# Designing a minibinder for L-2-amino-thiazoline-4-carboxylic acid hydrolase

Target, from Euryarchaeota (possibly one domain of the enzyme): MSFKSFLLKRLIVWDKIPYSLRWKKSVSGIGMIYLGALEMMQEKYGKDGVSNLNEIMYNIGFEQSTEILKMLGLKRDLEGCAYVLLAMHRIFGIKSKIVRKDDNKIVIHARKCRWGGHFKKWNARTCLSIDNYEAGLIEGILPFSEHIYTKRRSCGDNVCELIISFIDNNFDFPHSG

Starting binder: MTPEQREVIEDAIEFLEGRYENYKAKAATAAEVDGDLNAARRYEVVAYNYGEQIRKLIDKLEA

Predicted starting complex, target first:
Amino acid sequence: MSFKSFLLKRLIVWDKIPYSLRWKKSVSGIGMIYLGALEMMQEKYGKDGVSNLNEIMYNIGFEQSTEILKMLGLKRDLEGCAYVLLAMHRIFGIKSKIVRKDDNKIVIHARKCRWGGHFKKWNARTCLSIDNYEAGLIEGILPFSEHIYTKRRSCGDNVCELIISFIDNNFDFPHSG
Amino acid sequence: MTPEQREVIEDAIEFLEGRYENYKAKAATAAEVDGDLNAARRYEVVAYNYGEQIRKLIDKLEA
């Protein structure tokens, strides 16, 4: 038995597996399960199956939104939405940061993602489906907000760029060109 | 553009169409059920913005 194997067996038996390893394996496991579920929904039920899964993700985000906001001591405004997203990104192994902040618009960049770097089948459809969870979080905190990725590493961009916005009472329609 | 890149963009368009339709429905509910024309207008703006993103992706397919 190698020294490494001996140490790992002891960590398991004594319930001492490092939290960083538990976290990494849990995040990877959630990603694997979600990818499998999405693929099965597409294969077996087509567009309707994917749509139902997307709705489930939205509802989970919406239902969690207030608790997470309260836990973090954040206000119901666009900045609060941004920090809820940053917190959830960190929990799921996505390194993101605010790169620009205006009154009704916040731009967030993400350059590293534990799922996208781990699973060869991880693609834009999977990312888009998970976007519904984030949209649920934002809309649960702040109605009339929007959540749009304008750049995606899964689509070949160098960074994921997320823009969140708030459409206030005085906002007019953009003029069409 | 590779066939794989094209498929990813097409998937993104289909997804954004779903978001667009959801907000059009929220706007209709706000106007017709809740009688809240301000909320309806604001949901229409959100839908319009998703529509603009769809247009940008379609432009990428045609470039």
């Amino acid at each position: 038995m190698s020294f490494k194997s001996f140490l790992l067996k002891r960590l398991i038996v004594w319930d001492k597996i490092p939290y960083s390893l538990r976290w990494k394996k849990s995040v990877s496991g959630i990603g694997m399960i979600y990818l499998g579920a999405l693929e099965m929904m597409q294969e077996k039920y087509g567009k309707d199956g994917v749509s139902n899964l997307n709705e489930i993700m939205y509802n989970i985000g919406f239902e969690q939104s207030t608790e997470i906001l309260k836990m973090l001591g954040l206000k119901r405004d666009l900045e609060g939405c941004a920090y809820v997203l940053l917190a959830m990104h960190r929990i799921f192994g996505i390194k993101s940061k605010i790169v620009r902040k205006d009154d009704n618009k916040i731009v967030i960049h993400a350059r590293k993602c534990r799922w996208g770097g781990h699973f060869k089948k991880w693609n834009a459809r999977t990312c888009l489906s998970i976007d519904n969870y984030e949209a649920g979080l934002i809309e649960g905190i702040l109605p009339f907000s929007e959540h749009i990725y304008t750049k995606r590493r899964s689509c070949g961009d160098n960074v994921c760029e997320l823009i969140i916005s708030f459409i206030d009472n005085n906002f007019d329609f953009p003029h069409s060109g | 553009m590779t066939p794989e890149q094209r498929e990813v963009i097409e998937d993104a368009i289909e997804f954004l169409e779903g978001r667009y339709e959801n907000y059009k429905a929220k706007a209709a509910t706000a106007a017709e059920v809740d009688g809240d024309l301000n909320a309806a207008r604001r949901y229409e703006v959100v839908a319009y913005n998703y529509g603009e993103q769809i247009r940008k992706l379609i432009d990428k397919l045609e470039a």

All structures and binding outcomes here come from computation, and none has been measured.

## Contacts along both helices

Q: What happens when the binder takes E to L at position 14, K to H at 26, N to A at 38 and N to Q at 49?

A: Predicted affinity decreases sharply, and the starting design stays the baseline. The variant cannot be placed reliably on the target. Originally, E14 and K26 form salt bridges with the target's K47 and E139, N38 grazes its N169, and N49 hydrogen-bonds to its E146. Losing both charge pairs may matter, but no replacement is isolated.

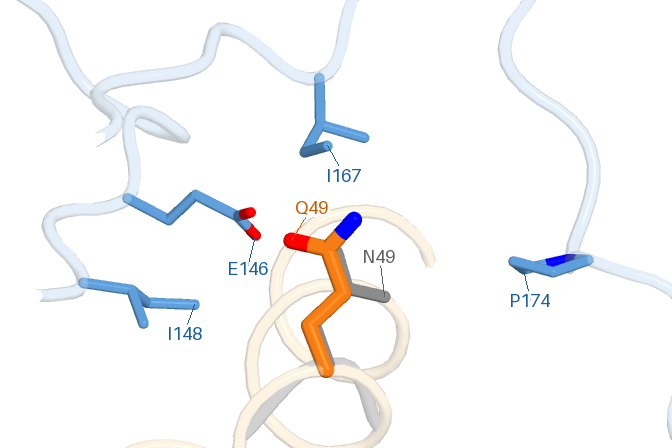
N to Q at position 49, overlaid on the earlier design's pose near E146 and I148, with the old side chain gray, the new one orange and target residues blue. The close-ups each come from a single predicted structure, whose polar contacts are dashed; the discussion ignores those that don't recur across predictions.

Q: What does V to G at position 8, in helix 1, do?

A: It is predicted to be very helpful and becomes the baseline. Valine packs against the target's A124 and C155, whereas glycine only brushes them and S154. The binder's Q5 now reaches target C155 and G156, and its I9 reaches C155. Removing the side chain probably lets the helix settle closer.

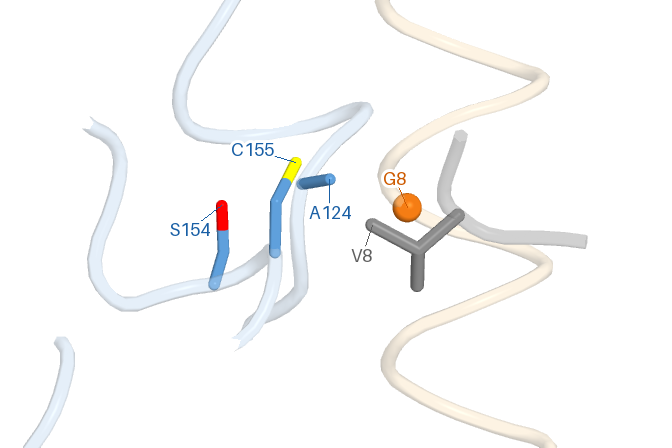
V to G at position 8, beside target A124, S154 and C155.

Q: How does R to W at position 41, in helix 2, fare?

A: Predicted affinity falls steeply, so arginine stays. In the baseline it hardly meets the target's F171, while tryptophan packs against both F171 and F173. That aromatic pairing looks attractive, and the contacts do not explain the loss.

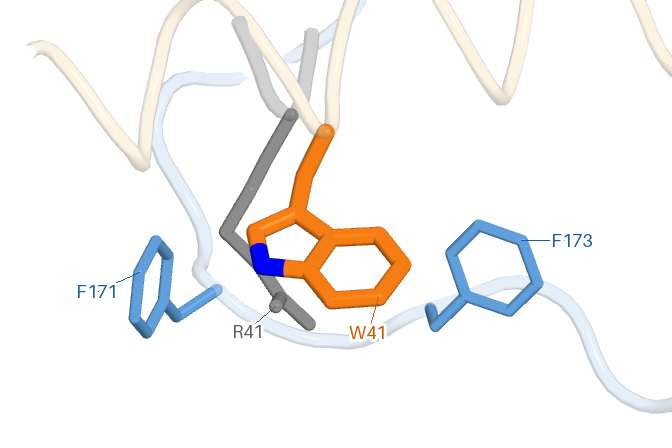
R to W at position 41, with target F171 and F173.

## Helix 1 and the target's helices

Q: What comes of D to L at position 11, F to W at 15, Y to R at 23 and A to V at 39?

A: Together they are predicted to be harmless, with no real gain, and the baseline stands. L11 still touches the target's R125 but gives up the salt bridge. W15 adds hydrogen bonds to target N132 and the L128 backbone, R23 turns a hydrogen bond with target E139 into a salt bridge, and V39 stays against target F144. The binder's K26 and Y50 lose polar contacts, so gains and losses may cancel.

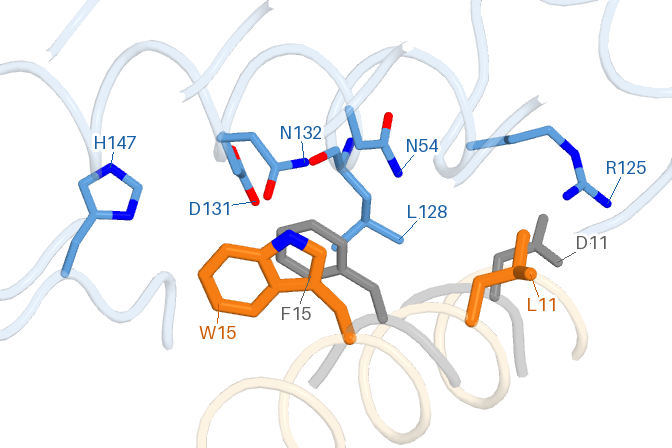
F to W at position 15 and D to L at 11, near target R125, L128, D131 and N132.

Q: What about G to N at position 8, A to F at 12, Y to R at 23 and V to L at 45?

A: The combination is predicted to be very harmful and is dropped. On the target, N8 hydrogen-bonds to the S154 backbone, F12 contacts L128 as well as R152, R23 pairs with E139, and L45 keeps valine's partners. Bulk at positions 8 and 12 may crowd helix 1, though the cause cannot be singled out.

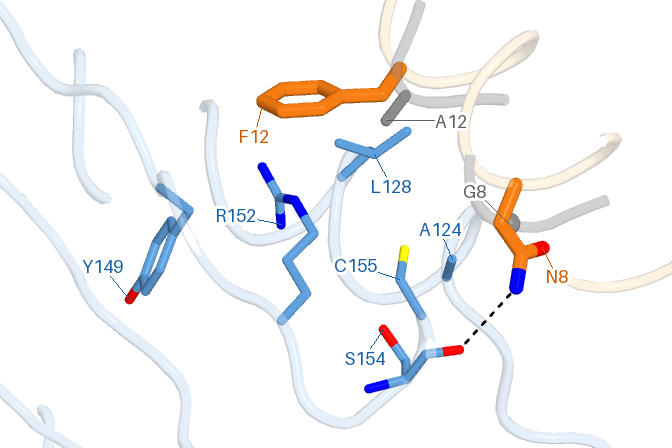
A to F at position 12 and G to N at 8, with target A124, L128, R152 and S154.

Q: What is the effect of G to Y at position 8 alone?

A: Predicted affinity decreases, and glycine remains. Tyrosine makes contacts that glycine cannot, packing on the target's A124, L128, R152 and C155 and hydrogen-bonding to R152. However, the binder's Q5 and I9 lose their hold around C155. The ring seems to prop the helix away.

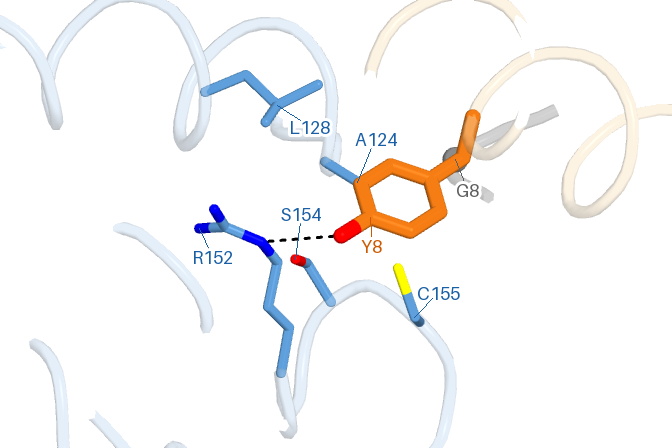
G to Y at position 8, among target A124, L128, R152 and C155.

Q: How does F to N at position 15 compare?

A: Predicted affinity increases, making this variant the baseline. Phenylalanine lies against the target's L128, D131 and N132. Asparagine keeps the L128 contact and hydrogen-bonds to N132, suggesting that a compact amide suits this partly polar patch.

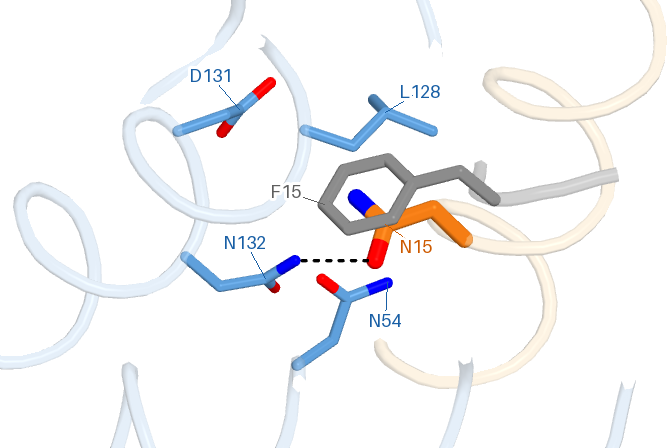
F to N at position 15, facing target L128, D131 and N132.

## The acidic residues E146 and E139

Q: What follows from N to D at position 49, in helix 2?

A: It is predicted to be very harmful, so asparagine is kept. The amide hydrogen-bonds to the target's E146, whereas aspartate puts a negative charge beside that carboxylate. The shapes are nearly identical, making repulsion and the lost bond the likely causes.

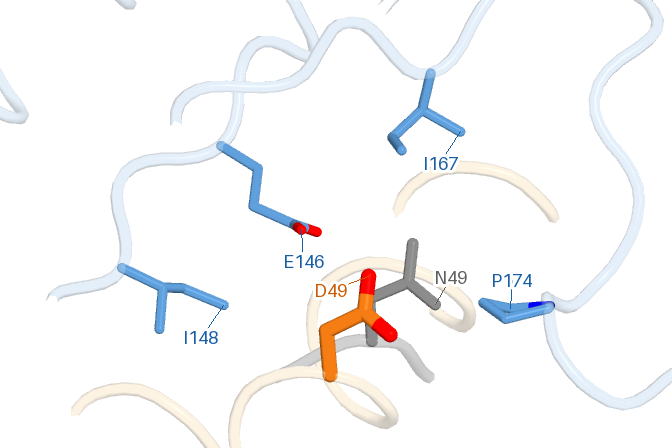
N to D at position 49, next to target E146.

Q: What does Y to R at position 23 do on its own?

A: It is predicted to be harmless but no improvement, and the baseline is unchanged. Tyrosine packs against the target's E139 and hydrogen-bonds to it, while arginine forms a salt bridge. The two kinds of contact appear roughly interchangeable here.

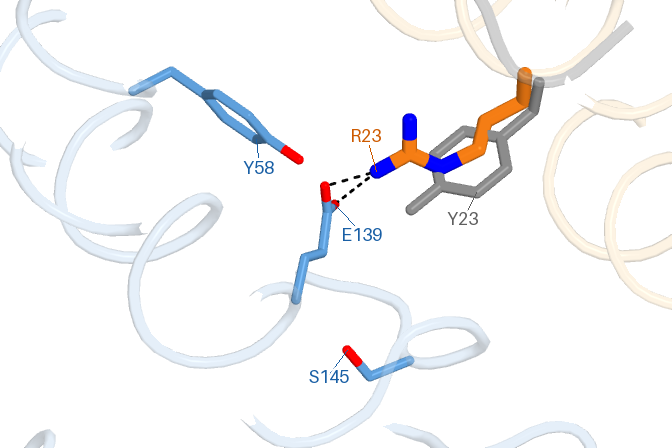
Y to R at position 23, near target E139.

## The two helices and their packing partners

Q: What happens with A to G at position 12 and V to P at 45?

A: Predicted affinity drops greatly, no dependable binding arrangement emerges, and both are discarded. A12 lightly touches the target's L128 and R152, while V45 nestles against its I167, F171 and F173. Glycine and proline both tend to destabilize helices, so either could be responsible.

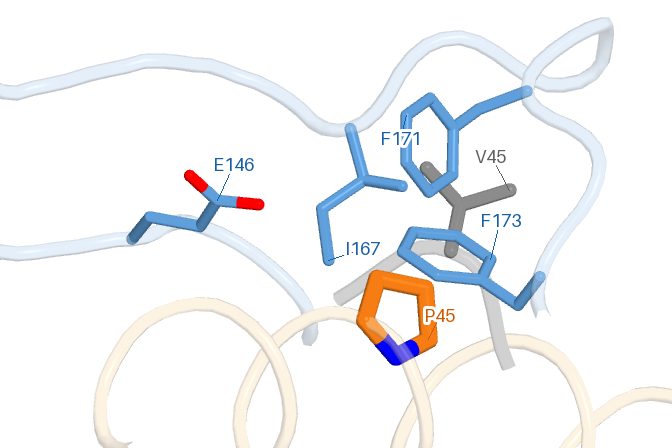
V to P at position 45, with target I167, F171 and F173.

Q: And G to Q at position 8 with N to M at 49?

A: The pair is predicted to be very harmful, leaving the baseline in place. Q8 presses on the target's A124 and C155, and the binder's Q5 and I9 again lose their contacts. M49 trades the hydrogen bond to target E146 for packing on I167. Both changes echo earlier losses, but their shares are unknown.

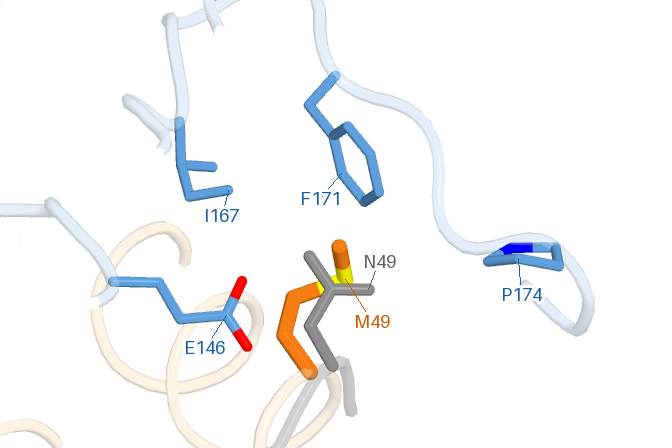
N to M at position 49, near target E146 and I167.

Q: Where does N to M at position 15 lead?

A: To a large decrease in predicted affinity, so N15 stays. Methionine cannot reproduce the hydrogen bond to the target's N132 and instead lies against its R125, L128 and S129. The binder shifts, losing its Q5 contacts and the salt bridge from E7 to target R125. The longer chain may disturb how helix 1 sits.

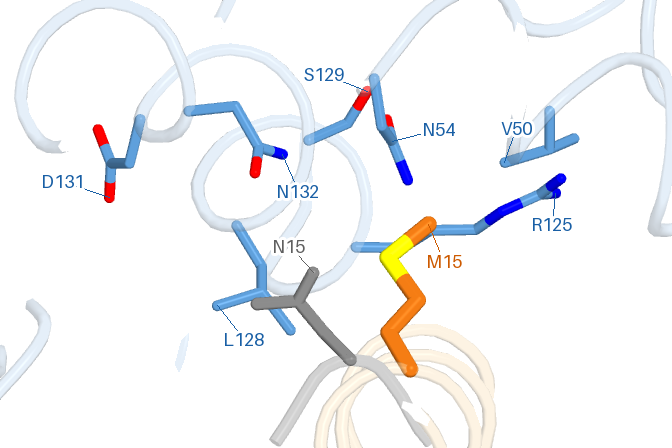
N to M at position 15, with target R125, L128, S129 and N132.

Q: What results from Q to H at position 5 and Y to H at 23?

A: The pair is predicted to be helpful and joins the baseline. H5 touches the target's C155 and G156, as glutamine does. H23 keeps the hydrogen bond to target E139 without tyrosine's packing. These contacts explain neither the gain nor which histidine supplies it.

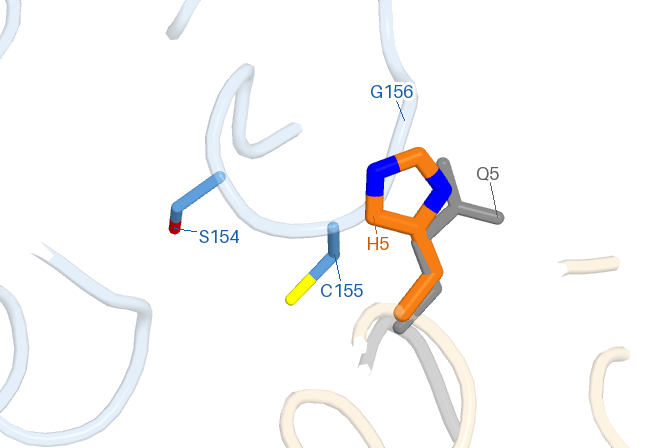
Q to H at position 5, beside target C155 and G156.

Q: What about N to H at position 15?

A: Predicted affinity decreases, and asparagine is retained. Histidine preserves the L128 contact and N132 hydrogen bond on the target, adding packing on D131 and N132. The bond alone seems insufficient, and the larger ring may fit less comfortably.

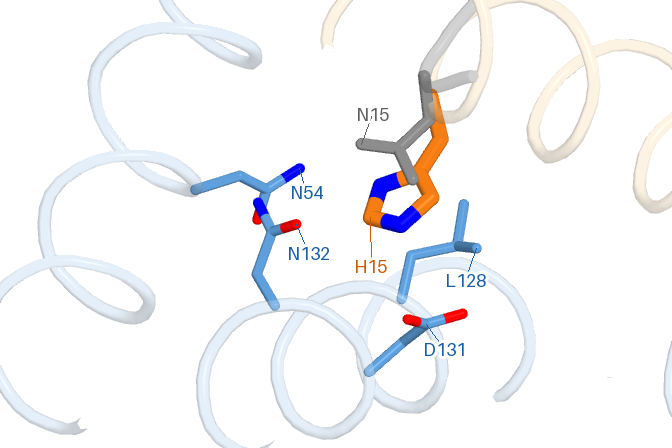
N to H at position 15, facing target L128, D131 and N132.

## The target's strand face

Q: How do V to I at position 46 and Q to N at 53 fare?

A: They are predicted to be harmless without a clear benefit, so the baseline holds. I46 adds the target's I167 to valine's partners, F144 and E146. N53 stays on target I148 and gains a hydrogen bond to R152. The binder's R42 loses a bond to the target's D168 backbone, perhaps offsetting these additions.

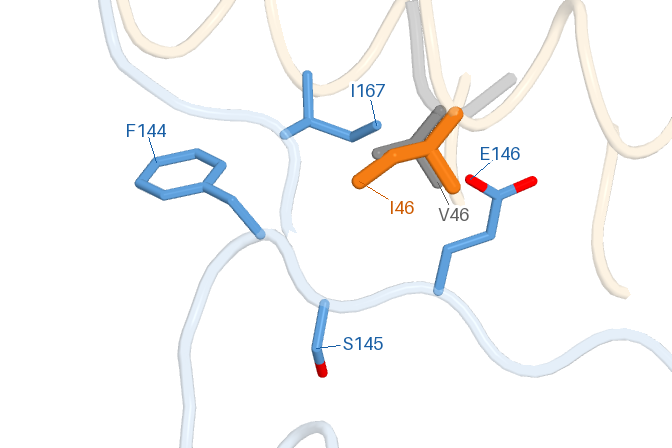
V to I at position 46, with target F144, E146 and I167.

Q: What if V to I at position 46 and Q to N at 53 come with D to L at 11 and L to F at 16?

A: Predicted affinity increases, and all four enter the baseline. L11 exchanges the salt bridge with the target's R125 for packing on A124 and R125. F16 reaches target I148, where leucine has no lasting contact. I46 sits on target F144 and I167, and N53 on I148. Since the replacements at 46 and 53 are neutral as a pair, the gain probably depends on added hydrophobic contact from L11, F16 or both.

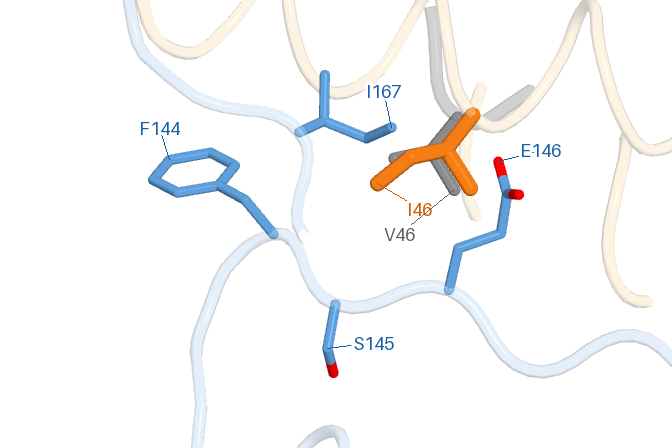
V to I at position 46, alongside target F144, S145, E146 and I167.

## What this target wants

This variant is the best overall, with a confidently modelled interface and much higher predicted affinity than the start. It carries H5, G8, L11, N15, F16, H23, I46 and N53.

Final binder: MTPEHREGIELAIENFEGRYENHKAKAATAAEVDGDLNAARRYEVIAYNYGENIRKLIDKLEA

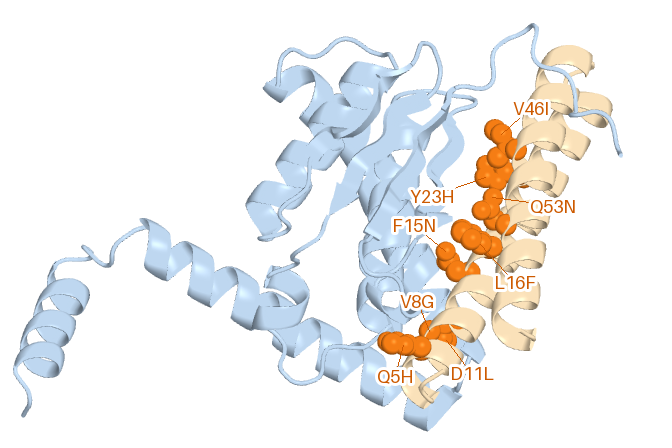
The final complex, with the target pale blue, the binder pale orange and side chains that differ from the start as orange spheres.

In helix 1, the predictions favor glycine at position 8, apparently letting H5 and I9 reach the target's C155, and a compact amide at 15 for target N132. They favor L11 and F16 when added together, facing target A124 and I148 respectively. Position 23 accepts several hydrogen-bond donors near target E139.

In helix 2, they favor arginine over tryptophan at 41 and a neutral hydrogen-bond donor, asparagine, at 49 for target E146. Aliphatic side chains at 45 and 46 cover the target's patch of F144, I167, F171 and F173. The binder's R42, Y43, Y48 and Y50 also carry the modelled interface, though no variant tests them.

The predictions argue against bulk at position 8, methionine or histidine at 15, negative charge at 49, and the helix-weakening pair of G12 and P45. They repeatedly favor a side chain that fits over one that simply touches more of the target.